# Nanobody substitutions against a tick PDZ domain-containing protein

Target, a PDZ domain-containing protein from Ixodidae: MDGRMRVTVRRTKPVLGIAIEGGNNTSQQLPRIISIHDSGAASEAGGLQTGHVILEVQGVSTRRMSHGHVAKMIADAYYGSPGGVSLLVGQGPARPRRQSVMIVDD

Starting nanobody, numbered sequentially along its chain: QVQLQESGGGLVQAGGSLRLSCAASGITISGNMMAWYRQTPGKQRERIAIILSSGKIKYVDSVKGRFTISRDDAKNTMYLQMNSLIPEDTAVYYCNLLAFSGLRLRFFWGRGTQVTVSS

Computed backbone of the complex, before any changes:
Amino acid sequence: MDGRMRVTVRRTKPVLGIAIEGGNNTSQQLPRIISIHDSGAASEAGGLQTGHVILEVQGVSTRRMSHGHVAKMIADAYYGSPGGVSLLVGQGPARPRRQSVMIVDD
Amino acid sequence: QVQLQESGGGLVQAGGSLRLSCAASGITISGNMMAWYRQTPGKQRERIAIILSSGKIKYVDSVKGRFTISRDDAKNTMYLQMNSLIPEDTAVYYCNLLAFSGLRLRFFWGRGTQVTVSS
């Protein structure tokens, strides 16, 4: 699928500087970047954007990862080696979540 | 309120040993990353040992084989066993917890404990 991009964020700064939401155990099934801190390594490396869906972490699909699993895997990769973390990202669904009322019951 | 309290620092002769402790309150350490840093006057604080959230442990070369990081989840406490100490190990040692709080990875620091190694 066009629009996918692999971004490596090397450990050049103390803080990676991304916030994510979502995961297999949430209504946002694939994890998505919700903010990028201006002073972090992710902003410095470039290529990542708010709204990107994280398809892989370190070459491993996020499809079956919970929110906590994705977050920890990203953090362990970034803080565990100078080579940092490698993410495969893509565009998520374009529709606004506020307009998608799907839940009628549990 | 998250608090980290280091203890176990002090004065020791070269070749001696010390065990540092870092007791955490207000947050569970299990499943989070914890590290020891040290700082000498006029230099940047350096990370010398880390336990990753996976449980993997890494050391800088200057302490490998002499220092052992560990934790006791039941006591919510991290340790640094320092053996074969040399004067170059003289520094303030800081406990560091990298923990998820909501959607963010948060850094928490202890106040530091002085270790002085005399020849």

Every structure and binding effect described here is predicted by computation, not measured.

## Trial 1

Problem: With the starting nanobody as the baseline, what does S54K+F100V do?

Solution: Predicted affinity is lower. In the baseline, CDR2's S54 hydrogen-bonds to target D76, and CDR3's F100 rests against helix residues A71 and K72. Losing the hydroxyl or the ring could matter, but the variant has no reliable pose to explain the result.

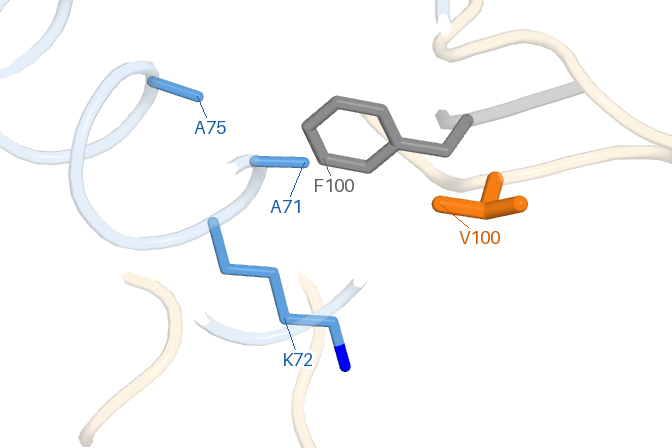
F100V near target A71, K72 and A75, with the old side chain gray, the new orange and the target blue. The close-ups each come from a single predicted structure, whose polar contacts are dashed; a bond that most other predictions lack is treated as absent in the text.

## Trial 2

Problem: How does the smaller, polar side chain of L52S fare in CDR2?

Solution: It is predicted to be very harmful. Leucine lies against target G80, and the serine variant cannot be placed with confidence. Serine may be too small to cover that surface.

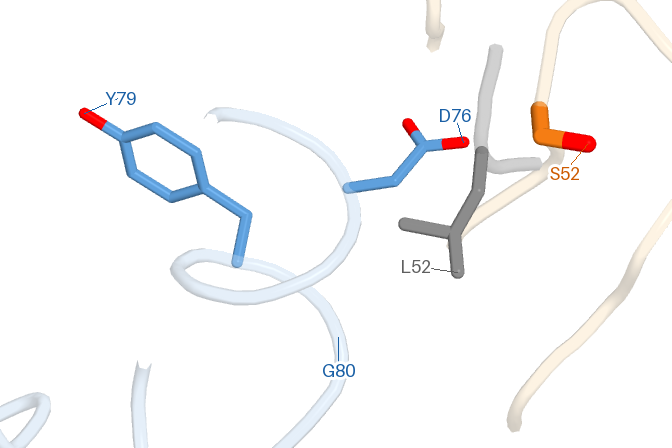
L52S overlaid on the baseline pose, near target D76, Y79 and G80.

## Trial 3

Problem: What about an aromatic side chain there, L52Y?

Solution: This is predicted to destabilize the complex greatly, and no dependable pose emerges. A broad, rigid ring may not fit where leucine meets target G80.

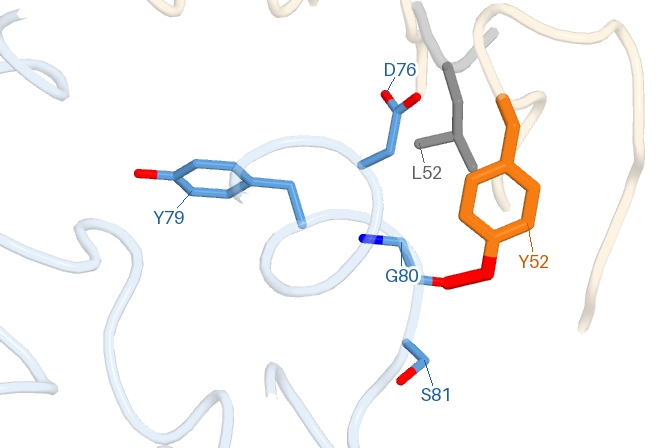
L52Y near target D76, Y79, G80 and S81.

## Trial 4

Problem: What follows from G31R in CDR1?

Solution: Predicted affinity is much lower, with the binding geometry uncertain. The baseline glycine's backbone hydrogen-bonds to target K72. A side chain here might crowd the helix or alter the loop, and arginine also brings positive charge toward lysine.

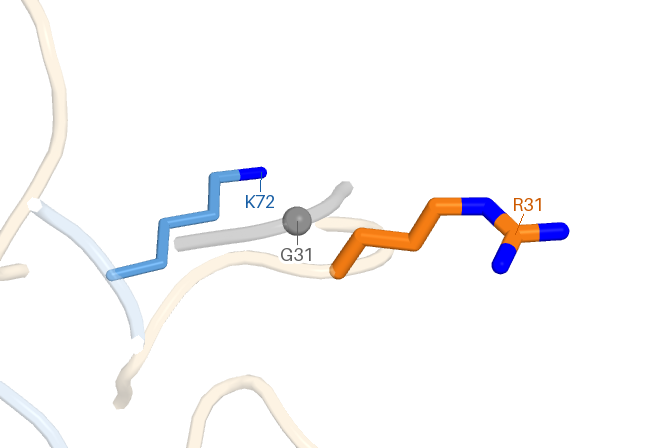
G31R near target K72.

## Trial 5

Problem: How does S53Q+F107L, spanning CDR2 and CDR3, compare with the baseline?

Solution: The pair is predicted to be harmless but brings no gain, so the baseline stays. Binder Q53 keeps serine's packing on target K72 and backbone bond to D76, but loses the side-chain bond. Binder L107 trades target V15 and Y79 for V104, while binder F100 leaves A71 and K72. The contacts do not explain why these losses cost so little.

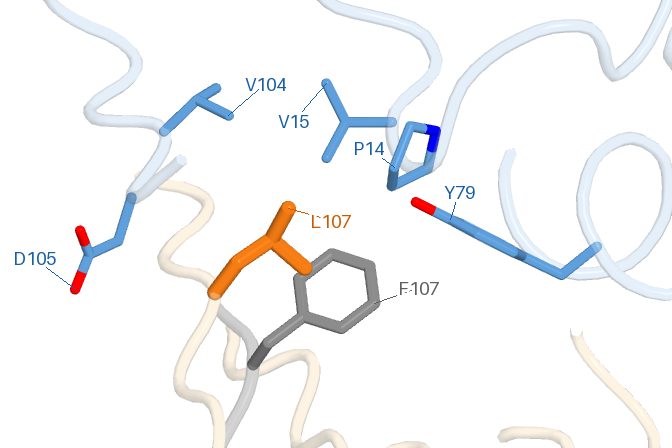
F107L near target P14, V15, Y79, V104 and D105.

## Trial 6

Problem: What happens with K58M+L105W, in CDR2 and CDR3?

Solution: The pair is predicted to be helpful and becomes the baseline. Binder M58 still touches target G80, without lysine's hydrogen bond. Where L105 met target Y79, W105 reaches I18, I20, A71, I74 and A75 and hydrogen-bonds to A71's backbone.

The pose shifts: binder F100 exchanges target K72 for I20 and H67, and binder G102's backbone bonds to H67. Tryptophan plausibly fills a hydrophobic groove between strand and helix, though neither substitution is tested alone.

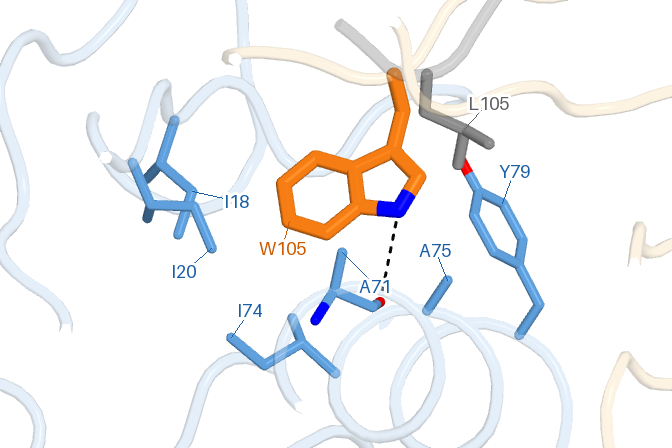
L105W among target I18, I20, A71, I74, A75 and Y79.

## Trial 7

Problem: What does restoring a positive charge with M58R do?

Solution: It is predicted to destabilize the complex. Arginine replaces methionine's packing on target G80 with a hydrogen bond to its backbone, and the pose moves. Binder W105 gains target K72, but F100 and L103 lose interactions with target I20, and G102 with H67. The local bond may come at the expense of CDR3's fit.

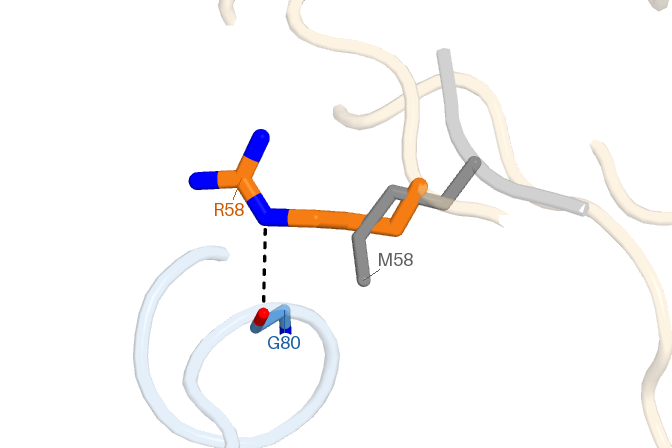
M58R beside target G80.

## Trial 8

Problem: How does CDR3 respond to L103V+W105V?

Solution: Predicted affinity is far lower. Binder L103 has a backbone bond to target I20 and touches E21 and I34; in the shifted pose, V103 instead meets A19, I20, H67 and A71. Binder V105 touches only target Y79, and binder M33 and S53 lose some helix packing. Removing tryptophan from the groove is a plausible cause, though not isolated.

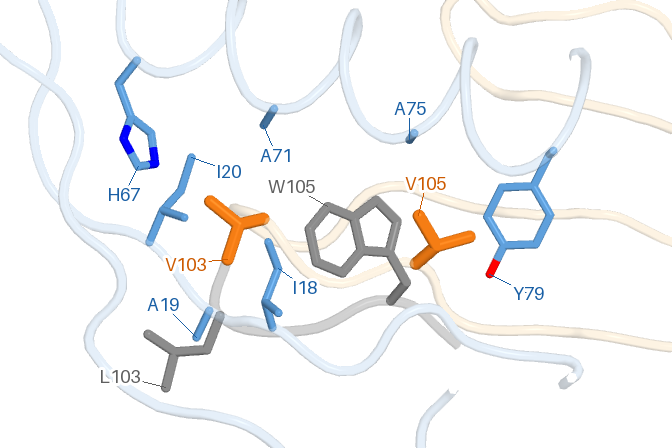
L103V+W105V, with the old binder overlaid on the new pose, near target I18, I20, H67, A71 and Y79.

## Trial 9

Problem: What is the effect of M33S+G102I, in CDR1 and CDR3?

Solution: The pair is predicted to be severely harmful, leaving no credible pose. Baseline M33 covers target A75, D76 and Y79, while G102's backbone bonds to H67. Serine may leave a gap, or branched isoleucine may restrict the loop.

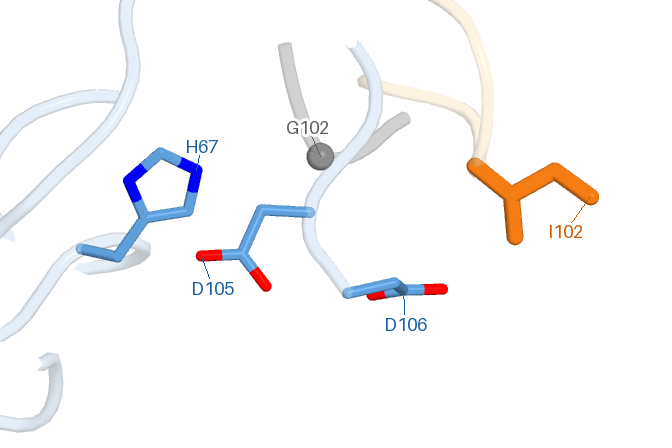
G102I overlaid on the baseline pose, near target H67, D105 and D106.

## Trial 10

Problem: Where does G31D+F107Y leave the design?

Solution: Predicted affinity is much lower, and the pose is unresolved. Aspartate might seem suited to target K72, yet both charges tried at binder position 31 fare poorly, perhaps because glycine's small size matters. However, the hydroxyl added to binder F107, which contacts target V15 and Y79, could also be responsible.

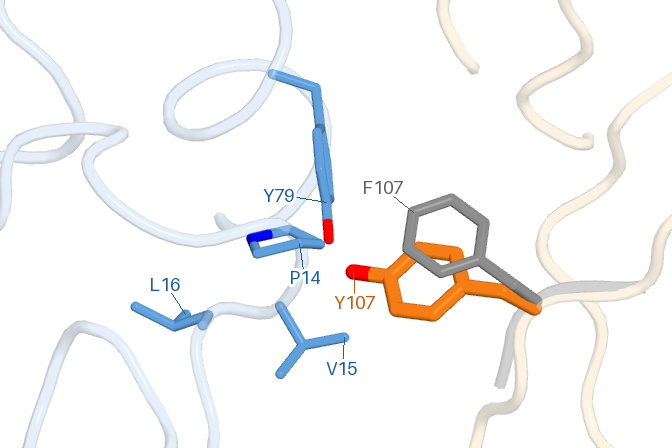
F107Y overlaid on the baseline pose, near target P14, V15, L16 and Y79.

## Trial 11

Problem: And what of S54H+F107Y?

Solution: This is predicted to destabilize the complex strongly, with no trustworthy placement. Histidine may disturb binder S54's backbone bond to target D76. F107Y is shared with the previous trial, which makes its hydroxyl suspect without establishing blame.

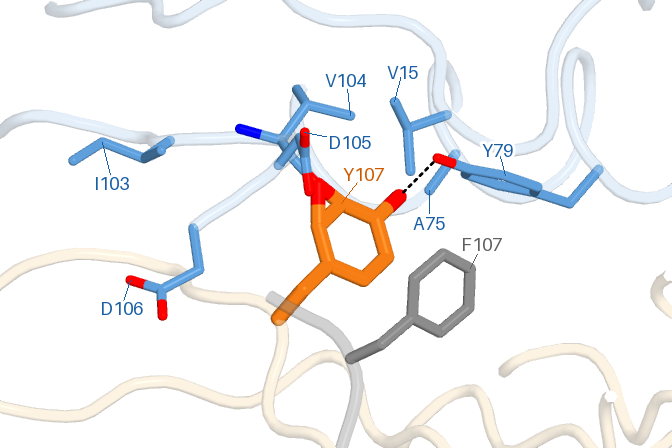
F107Y near target V15, A75, Y79 and residues I103 to D106.

## Trial 12

Problem: What comes of the conservative pair M33L+W105Y?

Solution: It is predicted to be harmful. Binder L33 keeps target A75 and Y79 but loses D76. As the pose shifts, Y105 leaves target I18 and I20 for G68, A71 and K72, its backbone bonding to H67. Binder F100 and G102 also lose contacts. Tyrosine may span the groove less well than tryptophan.

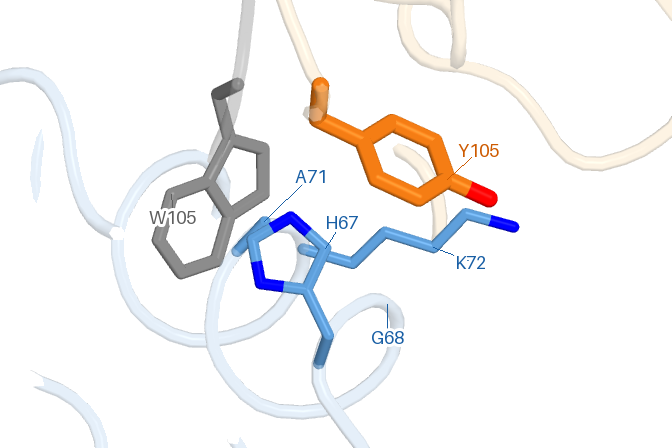
W105Y, with the old binder overlaid on the new pose, near target H67, G68, A71 and K72.

## Trial 13

Problem: How does I50V+W105V, in CDR2 and CDR3, perform?

Solution: Predicted affinity is far lower, and the pose is uncertain. Binder I50 only grazes target Y79, whereas W105 lies among I18, I20, A71, I74 and A75. That points toward the lost tryptophan, although I50 could help support the nanobody's own structure.

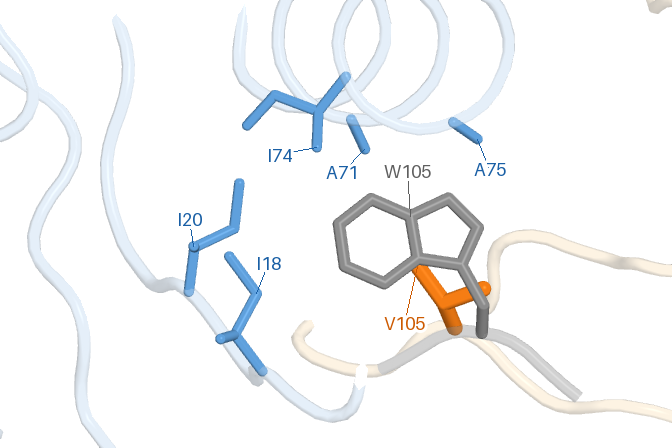
W105V near target I18, I20, A71, I74 and A75.

## Trial 14

Problem: What does making CDR3 more polar with G102N+F107R do?

Solution: It is predicted to destabilize the complex. Binder N102 loses glycine's bond to target H67 and finds no lasting partner. R107 replaces packing on target V15 and Y79 with hydrogen bonds to Y79 and P14's backbone. Binder F100 and L103 also lose interactions with target I20. The new bonds apparently cannot repay these losses.

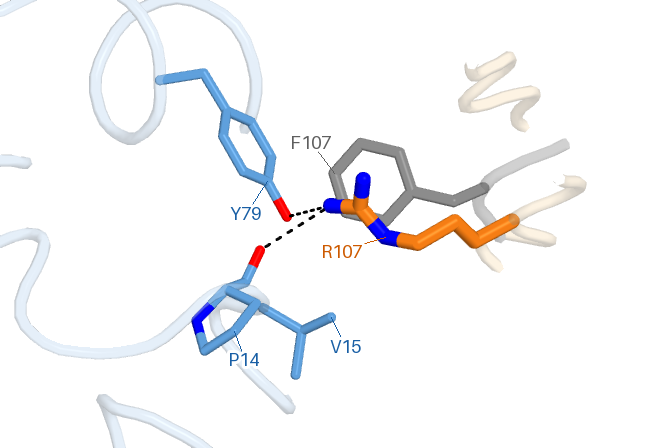
F107R near target P14, V15 and Y79.

## Trial 15

Problem: How do the neighboring CDR3 substitutions L103I+R104L fare?

Solution: Predicted affinity is lower. Binder I103 keeps the backbone bond to target I20 but loses E21 and I34. Binder R104 packs against target A19, whereas L104 only brushes I18 and A19. Reduced reach along the strand may explain the result.

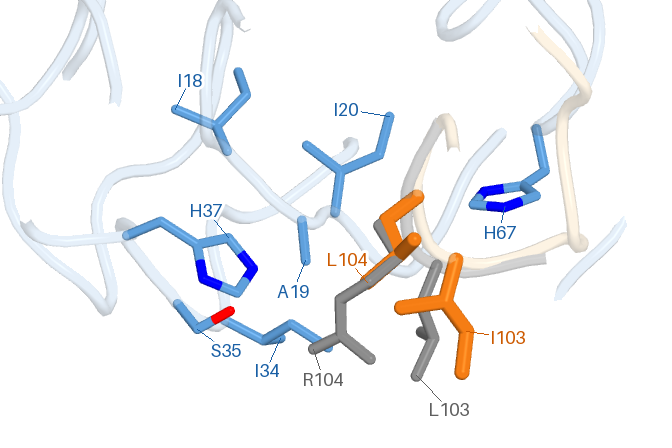
L103I+R104L near target I18, A19, I20, I34 and H67.

## Trial 16

Problem: What does L52F, a ring without a hydroxyl, do in CDR2?

Solution: It is predicted to be very harmful and yields no convincing pose. With serine, tyrosine and phenylalanine all faring poorly, the site beside target G80 seems to need leucine's size and shape, beyond hydrophobicity alone.

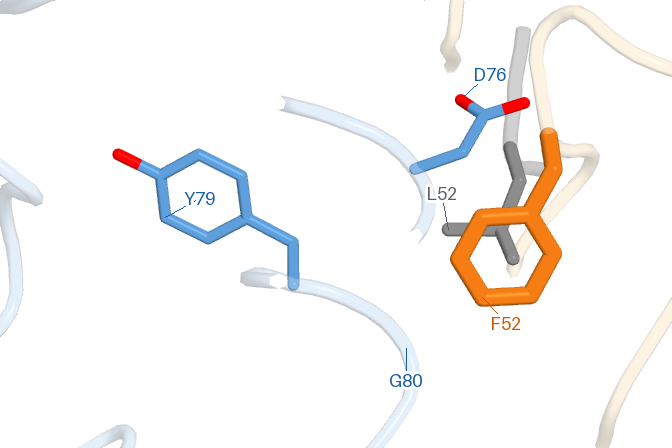
L52F near target D76, Y79 and G80.

## Trial 17

Problem: What is the outcome of S53F+L103M?

Solution: The pair is predicted to stabilize the complex and becomes the baseline. Binder F53 gives up serine's side-chain bond to target D76, keeps the backbone bond, and packs across K72, A75 and D76. Binder S54 gains a side-chain bond to D76.

Binder M103 leaves target I20, E21 and I34 for V101, and F100, R104 and W105 also lose strand contacts. Better helix coverage may outweigh this, but the substitutions' contributions cannot be separated.

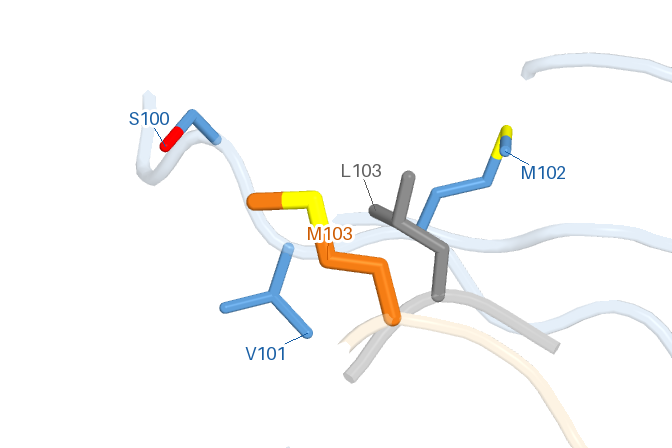
L103M, with the old binder overlaid on the new pose, near target S100, V101 and M102.

## Trial 18

Problem: What does adding a hydroxyl with F100Y do in CDR3?

Solution: Predicted affinity is higher, and the substitution is kept. Baseline F100 only skims target H67 and V101. Tyrosine hydrogen-bonds to H67 and packs against H67 and A71, while binder M103 also gains H67. The polar partner probably helps seat the ring on the helix.

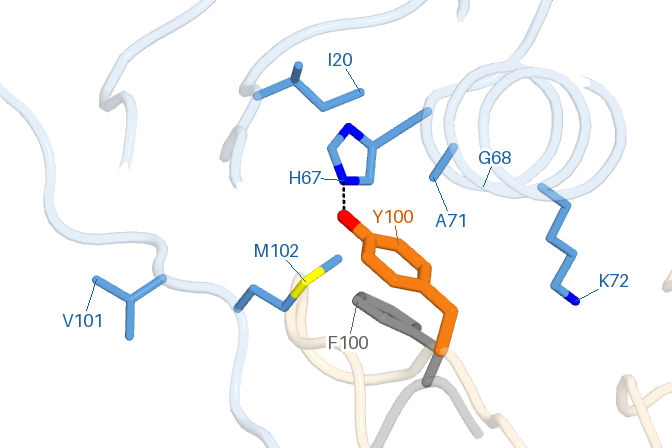
F100Y near target I20, H67, G68, A71 and K72.

## What the target wants

The best design carries S53F+K58M+F100Y+L103M+L105W. Its predicted affinity is much higher than the starting nanobody's, and its interface is modelled with confidence.

Final nanobody: QVQLQESGGGLVQAGGSLRLSCAASGITISGNMMAWYRQTPGKQRERIAIILFSGKIMYVDSVKGRFTISRDDAKNTMYLQMNSLIPEDTAVYYCNLLAYSGMRWRFFWGRGTQVTVSS

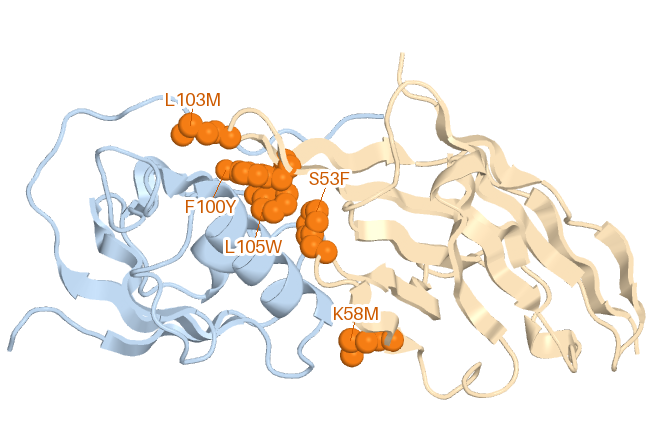
The final complex, target pale blue and binder pale orange, with substituted side chains as orange spheres.

The predictions favor broad hydrophobic coverage of the target surface from H67 to G80, with a few well-placed hydrogen bonds. In CDR3, they favor Y100 against target H67 and a large W105 against A71 and A75, with M103 touching E21 and H67. Binder M33, L52, L98 and F107 surround target Y79, whose backbone accepts a hydrogen bond from framework R47 despite the like charge of nearby target R11.

In CDR2, they favor leucine at 52, an aromatic F53 across target K72, A75 and D76, a small S54 bonding to D76, and uncharged M58 against G80.

Single substitutions argue against serine or aromatic rings at binder position 52 and arginine at 31 or 58. Paired substitutions suggest, less firmly, avoiding smaller residues at 105, replacements for M33 or G102, bulk at 54, and polar groups at 107.